The target is the bacterial small ribosomal subunit protein bS18.

Target sequence: MERNNRTRSAGGASGNRPRGRRRECEFTKLGILPDYKDIKRLQKYVTAQGKILPRRRTGVTAKMQRRLSIAIKRARHLALLPAAPSHTRG

Starting minibinder sequence: SKWDKEIIELLKFAIKELKEAGLSPELAIAILRDFIEIYKTIKSDPKLYSRFNFNQMKNIFRRLVRLYIGSGDFEEEDDDFDDDDDDYDDD

A model of the two together, with the target as the first chain:
């Protein structure tokens, strides 16, 4: 049973930072697909360390999340986005 | 305001690399088109532009070529989300 790690993180103090407004999937709203060449758009979907944000935080639909992940991985491959977080410099 | 001399030099480099690689014209054009779009995106954002120098732009092009050539299936494995219950909340 592995589903608890996320909820444990969320169960800390409810009320993440502001999510006052409802998020919509930008790709569905605009009728576009995630594209690895659109670096500025992709940057909104990764953390400063380059991790891909979960759908909860971004509002991206399941369909677009898969495409977004592929686009981000391609951008990482091109060194346009940070690759994986260097968690421990050892 | 135009594509200054930098992009011209990058394109000369790119065309030379593509000719030496012996790629089909269709593949070479696709790679060049993507590279130009990437350059325009970087140029339009001062924060991005300040992070990439000429050598890094050349390295981006080399990686782009490898992206097109090095994997007929550059896609990761299909780890689609058919198993995810699409959880909606952090209850």
């Amino acid at each position: 049973m592995e589903r608890n790690n996320r909820t444990r993180s969320a169960g800390g103090a409810s009320g993440n930072r502001p999510r006052g407004r409802r998020r919509e999937c930008e790709f569905t709203k605009l009728g576009i697909l995630p594209d690895y060449k659109d670096i500025k758009r992709l940057q909104k979907y990764v953390t400063a360390q380059g991790k891909i944000l979960p759908r909860r935080r971004t509002g991206v639909t399941a369909k677009m999340q898969r495409r977004l992940s592929i686009a981000i991985k391609r951008a990482r491959h091109l060194a346009l986005l940070p690759a994986a977080p260097s968690h421990t410099r050892g | 305001s135009k594509w200054d001399k930098e992009i011209i030099e990058l394109l000369k480099f790119a065309i030379k690399e593509l000719k030496e690689a012996g790629l089909s014209p269709e593949l070479a054009i696709a790679i060049l088109r993507d590279f130009i779009e990437i350059y325009k995106t970087i140029k339009s954002d001062p924060k991005l532009y300040s992070r990439f120098n000429f050598n890094q732009m050349k390295n981006i092009f080399r990686r782009l070529v490898r992206l097109y050539i090095g994997s007929g299936d550059f896609e990761e494995e299909d780890d689609d989300f058919d198993d995810d219950d699409d959880d909606y909340d952090d209850d």

All structures here are predictions, and every binding outcome is computed from them rather than measured.

The first variant has methionine in place of binder Ile38, a helix 2 residue resting on target Lys37 and Leu80. It ranks worse than the starting design. Methionine keeps those partners and adds target Tyr36 and Leu78 as the pose shifts. The contacts do not explain the decline, though compact isoleucine may fit better than a flexible chain.

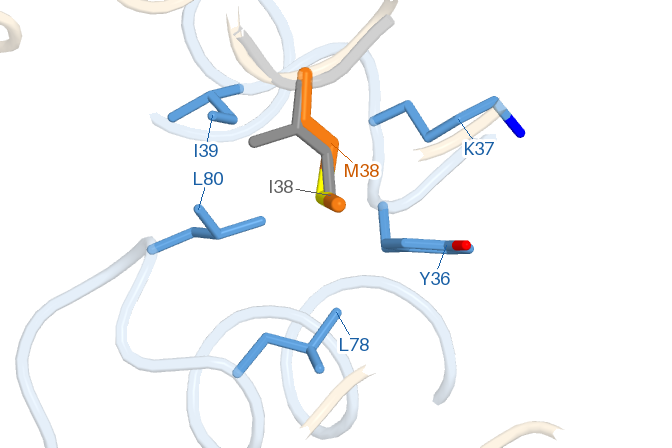
Methionine in place of Ile38 near target Tyr36, Lys37, Leu78 and Leu80, with the old side chain gray, the new one orange and target residues blue. Throughout, dashed lines are the polar contacts of just the one model drawn; some don't hold up in repeat predictions, and the text doesn't count them.

Phenylalanine in place of Asp85 and leucine in place of Asp89 alter the binder's acidic tail, where neither aspartate has a steady partner. Predicted affinity is essentially unchanged. Neither new side chain settles on the target, which probably explains the indifference.

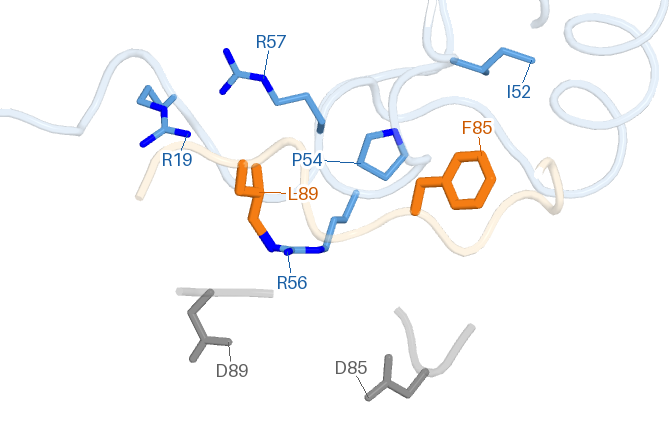
Phenylalanine in place of Asp85 and leucine in place of Asp89, with target Pro54, Arg56 and Arg57.

Histidine in place of Tyr88 changes a tail residue that only grazes target Arg56. The variant ranks about the same. Histidine finds no lasting contact, suggesting that the tyrosine contributes little.

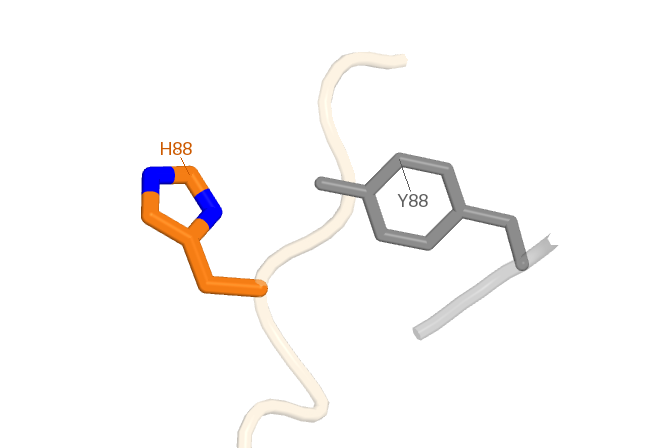
Histidine in place of Tyr88, with no target residue near enough to draw.

The next variant combines methionine in place of Ile42, which touches target Ile39, with tryptophan in place of Ile60, which touches target Leu80 from helix 4. It is a poorer predicted binder. Met42 only brushes Leu80, while Trp60 lies against Leu78 and Leu80 and hydrogen-bonds to the Leu78 backbone. Binder Asp45 loses target Lys40, and binder Arg63 loses Leu78. Added bulk may displace these neighbors, but either substitution could be responsible.

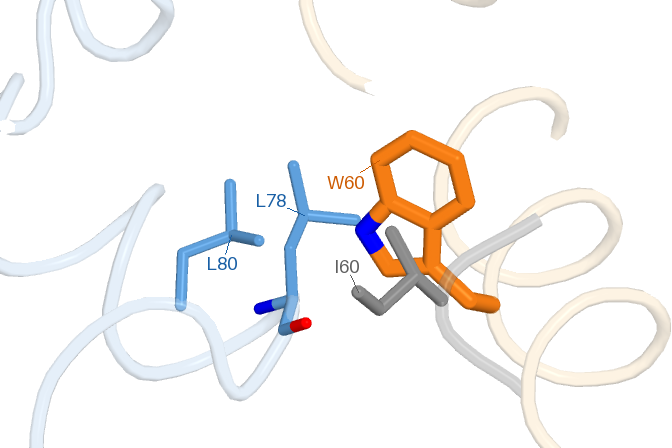
Tryptophan in place of Ile60, with target Leu78 and Leu80.

Aspartate in place of Glu75 shortens a binder loop residue that forms a salt bridge with target Arg74. The ranking holds steady. Aspartate has no stable partner, so that bridge appears dispensable.

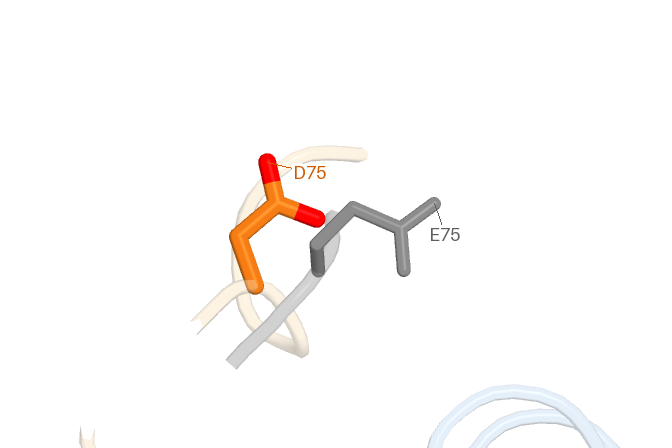
Aspartate in place of Glu75, with no target residue within drawing range.

Alanine in place of Glu76 comes with tryptophan in place of Phe81. The glutamate skims target Ile70 and Lys73, and the phenylalanine has no steady contact. Predicted affinity stays level. Ala76 is unengaged, and Trp81 lies on target Ile52 and Pro54, where packing from a flexible loop may be worth little.

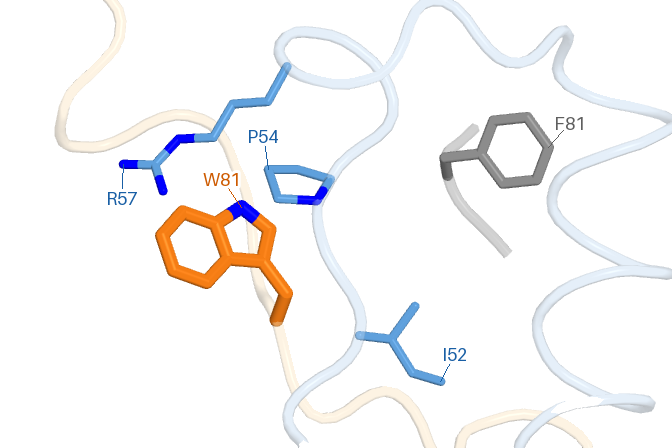
Tryptophan in place of Phe81, with target Ile52, Pro54 and Arg57.

Valine in place of Leu64 shrinks a helix 4 residue touching target Tyr36 and Leu78, while isoleucine in place of Asp86 alters an unengaged tail position. The variant ranks much like the working design, still the starting sequence. Val64 retains only Leu78, and Ile86 stays free. Binder Ile38 now reaches Tyr36, part of a repacking that may compensate.

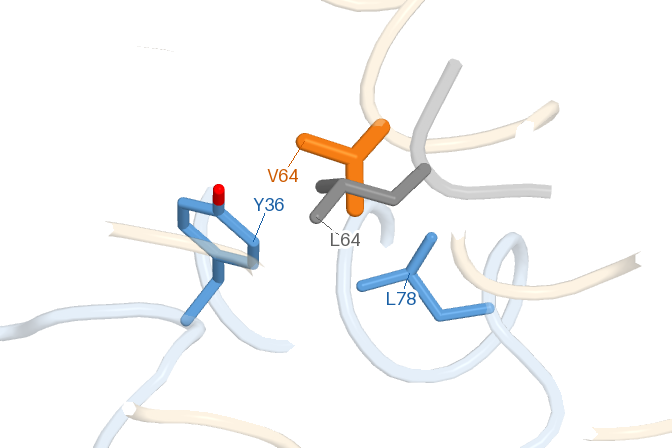
Valine in place of Leu64, with target Tyr36 and Leu78.

Isoleucine in place of Leu48, which meets target Ile39 and Lys40 from helix 3, is paired with isoleucine in place of Phe74, a loop residue against target Arg74. Predicted affinity hardly moves. Ile48 only grazes Ile39, while Ile74 keeps Arg74, suggesting that this contact needs no aromatic ring.

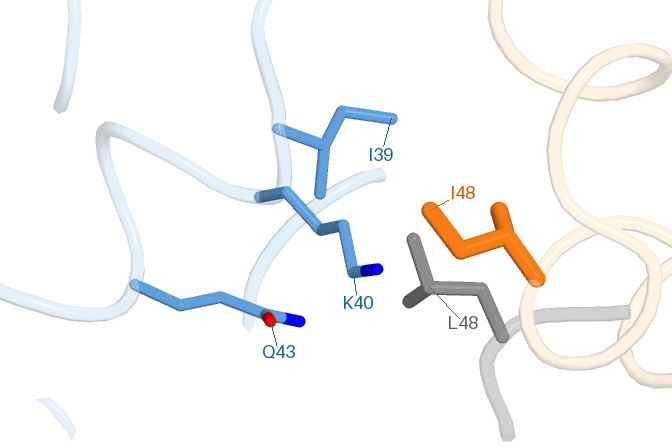
Isoleucine in place of Leu48, with target Ile39, Lys40 and Gln43.

Valine in place of Asp85 again changes a tail residue without a steady partner. The result is neither a better nor a poorer predicted binder. Valine also stays unattached, so added hydrophobicity seems to have nothing to act on.

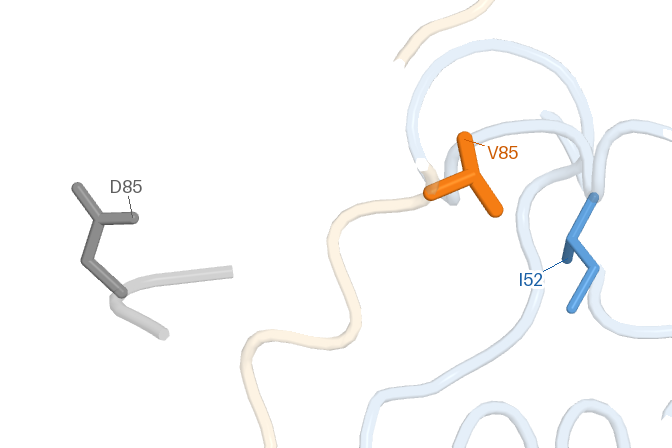
Valine in place of Asp85, with target Ile52.

Isoleucine in place of Leu48, the residue on target Ile39 and Lys40, now accompanies methionine in place of Leu67, which lightly touches target Arg74, His77 and Leu78 from helix 4. This variant ranks better and becomes the working design. Ile48 contacts Lys40, and Met67 nestles against target Tyr36, Arg74 and Leu78. Methionine's longer reach plausibly fills space that leucine leaves open, although neither substitution is tested alone.

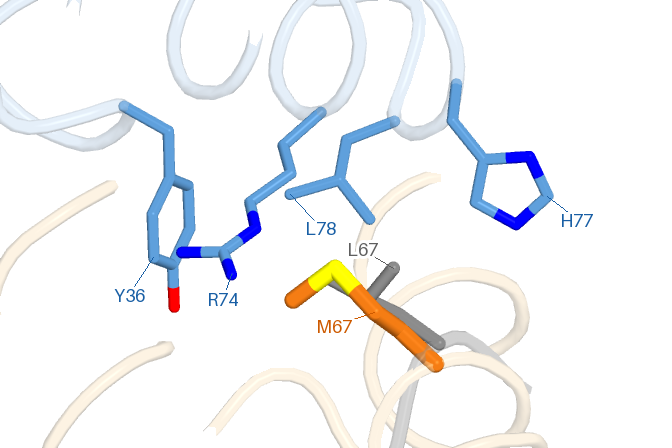
Methionine in place of Leu67, with target Tyr36, Arg74, His77 and Leu78.

Leucine in place of Ile42, which rests on target Ile39, is combined with tyrosine in place of Arg63, which touches target Leu78 and hydrogen-bonds to the target's His77 backbone. Predicted affinity decreases sharply. Leu42 moves to Leu80, and Tyr63 lies against His77 and Leu78 without the hydrogen bond. Binder Ile38 and Thr41 lose target Lys37, and binder Asp45 loses Lys40. This loosening along helix 2 may account for the drop, but cannot be assigned to one substitution.

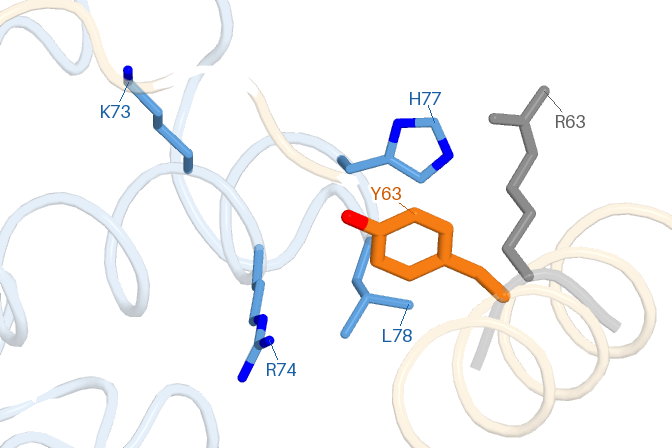
Tyrosine in place of Arg63, with target Arg74, His77 and Leu78.

Tryptophan in place of Tyr88 enlarges a tail residue that has no stable contact in the working design. The ranking is practically unaltered. Tryptophan reaches target Arg55, but this peripheral contact apparently adds little.

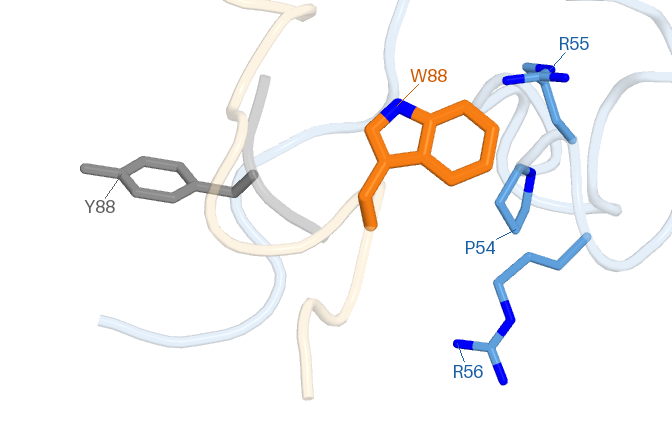
Tryptophan in place of Tyr88, with target Pro54, Arg55 and Arg56.

Asparagine in place of Thr41 changes a helix 2 residue that hydrogen-bonds to the backbone of target Lys37 and touches target Ile39. The variant is a better predicted binder and is carried forward. Asparagine keeps the hydrogen bond but gives up Ile39. Its amide may offer better bonding geometry, though the contacts alone do not explain the gain.

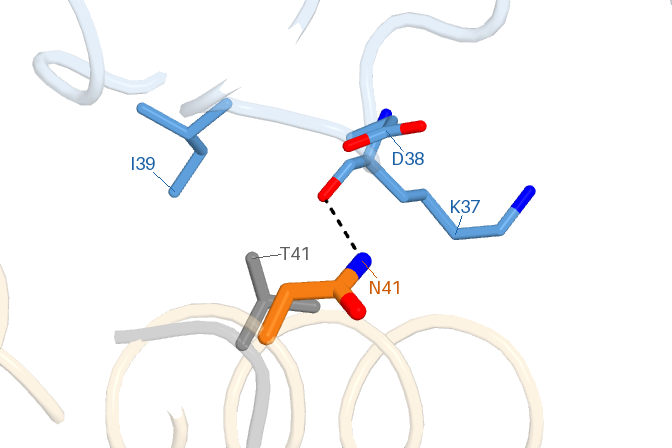
Asparagine in place of Thr41, with target Lys37, Asp38 and Ile39.

Glutamate in place of Asp82 and phenylalanine in place of Asp85 both replace tail residues lacking steady contacts. Predicted affinity increases, and both enter the working design. Glu82 forms a salt bridge with target Arg57, touches Leu53 and Pro54, and pairs backbone to backbone with Ile52. Binder Asp79, Asp80 and Phe81 also engage target Lys73, Lys51 and Ile52, respectively, while Phe85 only brushes Arg56. The longer glutamate may anchor the tail to this basic surface, although its effect is not isolated.

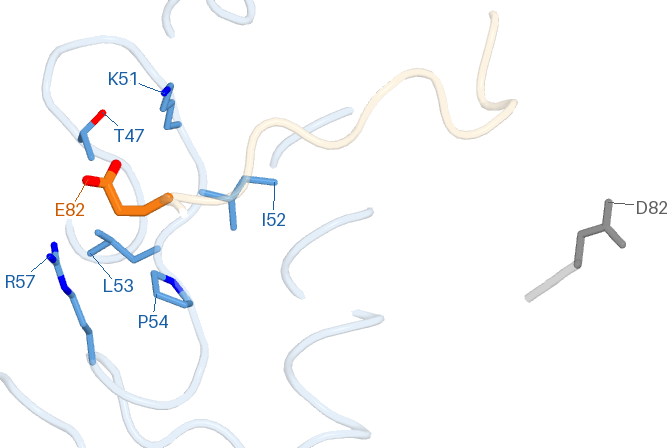
Glutamate in place of Asp82, with target Ile52, Leu53, Pro54 and Arg57.

Isoleucine in place of Tyr68, which grazes target Tyr36 from helix 4, comes with phenylalanine in place of Asp80, which touches target Lys51 and Pro85 and shares a backbone hydrogen bond with Ile52. The variant ranks about level with the working design. Ile68 has no steady partner, and Phe80 only skims target Ser69. Binder Asp79 loses its salt bridge and Glu82 its backbone pairing, so these tail contacts may not be essential.

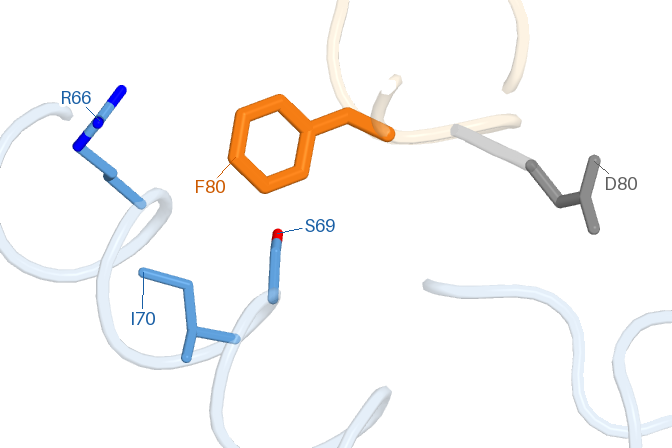
Phenylalanine in place of Asp80, with target Arg66, Ser69 and Ile70.

Asparagine in place of binder Lys40, an unengaged helix 2 residue, is joined by glutamate in place of Asp84, which brushes target Pro54 and Arg56. Predicted affinity remains similar. Neither new residue holds a contact. Binder Glu37 gains a salt bridge with target Lys37, perhaps offsetting contacts lost by binder Asp79, Asp80 and Phe81.

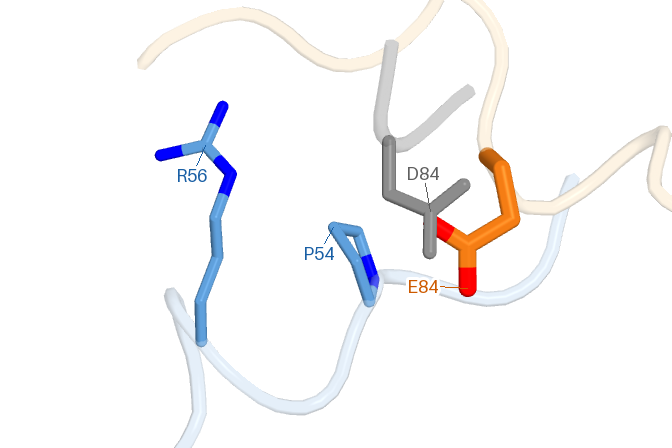
Glutamate in place of Asp84, with target Pro54 and Arg56.

Lysine in place of Ile38, which sits on target Lys37 and Leu80, is paired with glutamine in place of Phe74, which sits on target Arg74 and His77. This is a far poorer predicted binder. The complex cannot be modelled reliably, leaving the new contacts unknown. A positive charge in a hydrophobic site beside Lys37 is a plausible cause, but glutamine may contribute.

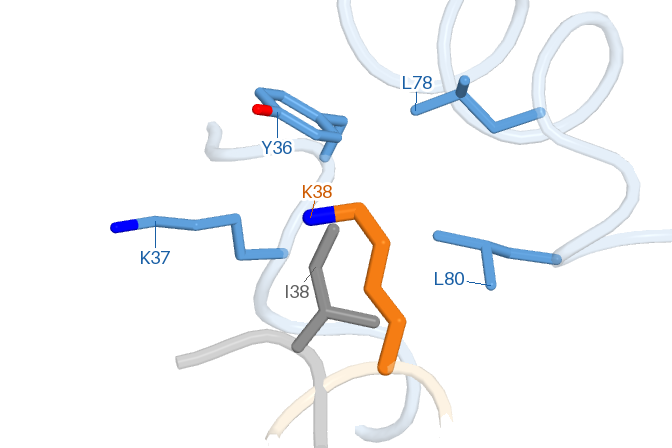
Lysine in place of Ile38, with target Tyr36, Lys37, Leu78 and Leu80.

Leucine in place of Ile48, by now touching target Ile39, Lys40 and Gln43, accompanies leucine in place of Tyr68, which grazes target Tyr36. The variant ranks worse. Leu48 keeps only Ile39, Leu68 still grazes Tyr36, and binder Ile42 slips from Ile39 to Leu80. Isoleucine may suit position 48 better in this setting, though the paired substitution leaves that uncertain.

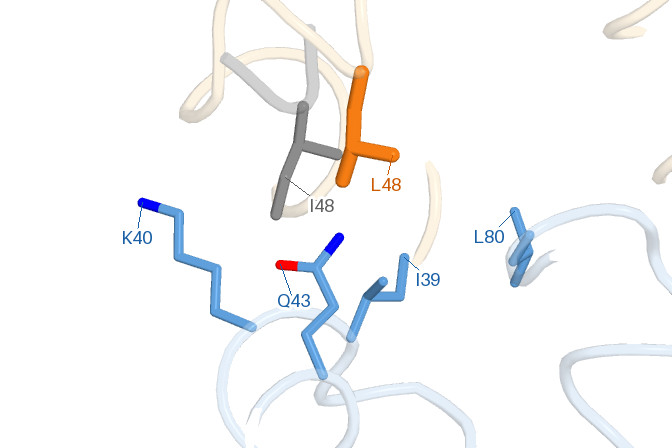
Leucine in place of Ile48, with target Ile39, Lys40 and Gln43.

The best design carries Asn41, Ile48, Met67, Glu82 and Phe85. It ranks far better than the starting design, and its interface is predicted with confidence.

Final sequence: SKWDKEIIELLKFAIKELKEAGLSPELAIAILRDFIEIYKNIKSDPKIYSRFNFNQMKNIFRRLVRMYIGSGDFEEEDDDFEDDFDDYDDD

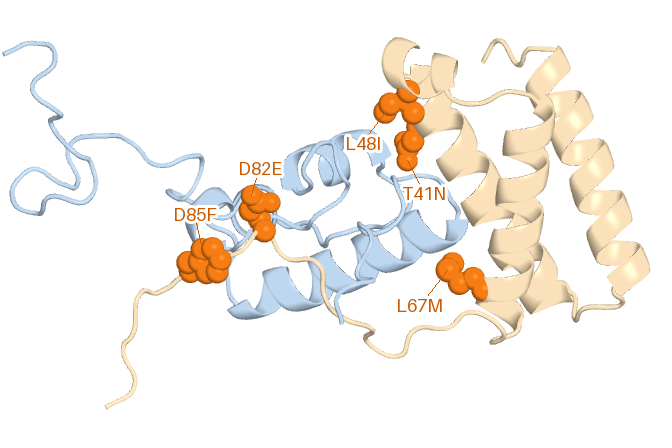
The final complex, with the target pale blue, the binder pale orange and side chains that differ from the start as orange spheres.

The predictions favor a binder that covers target Tyr36, Ile39, Leu78 and Leu80 with medium-sized hydrophobic side chains: isoleucine at binder positions 38, 42, 48 and 60, leucine or valine at 64, and methionine at 67. Polar groups border this patch, with binder Asp34 bonding to target Tyr36 and Lys37, Asn41 to the Lys37 backbone, and Arg63 to the His77 backbone. In the tail, the favored design has glutamate at 82 reaching target Arg57, while substitutions at 85 to 89 generally make little difference.

The predictions disfavor methionine at 38. On the weaker evidence of paired substitutions, they also argue against lysine at 38, tryptophan at 60, tyrosine at 63, and replacing Ile42 with methionine or leucine.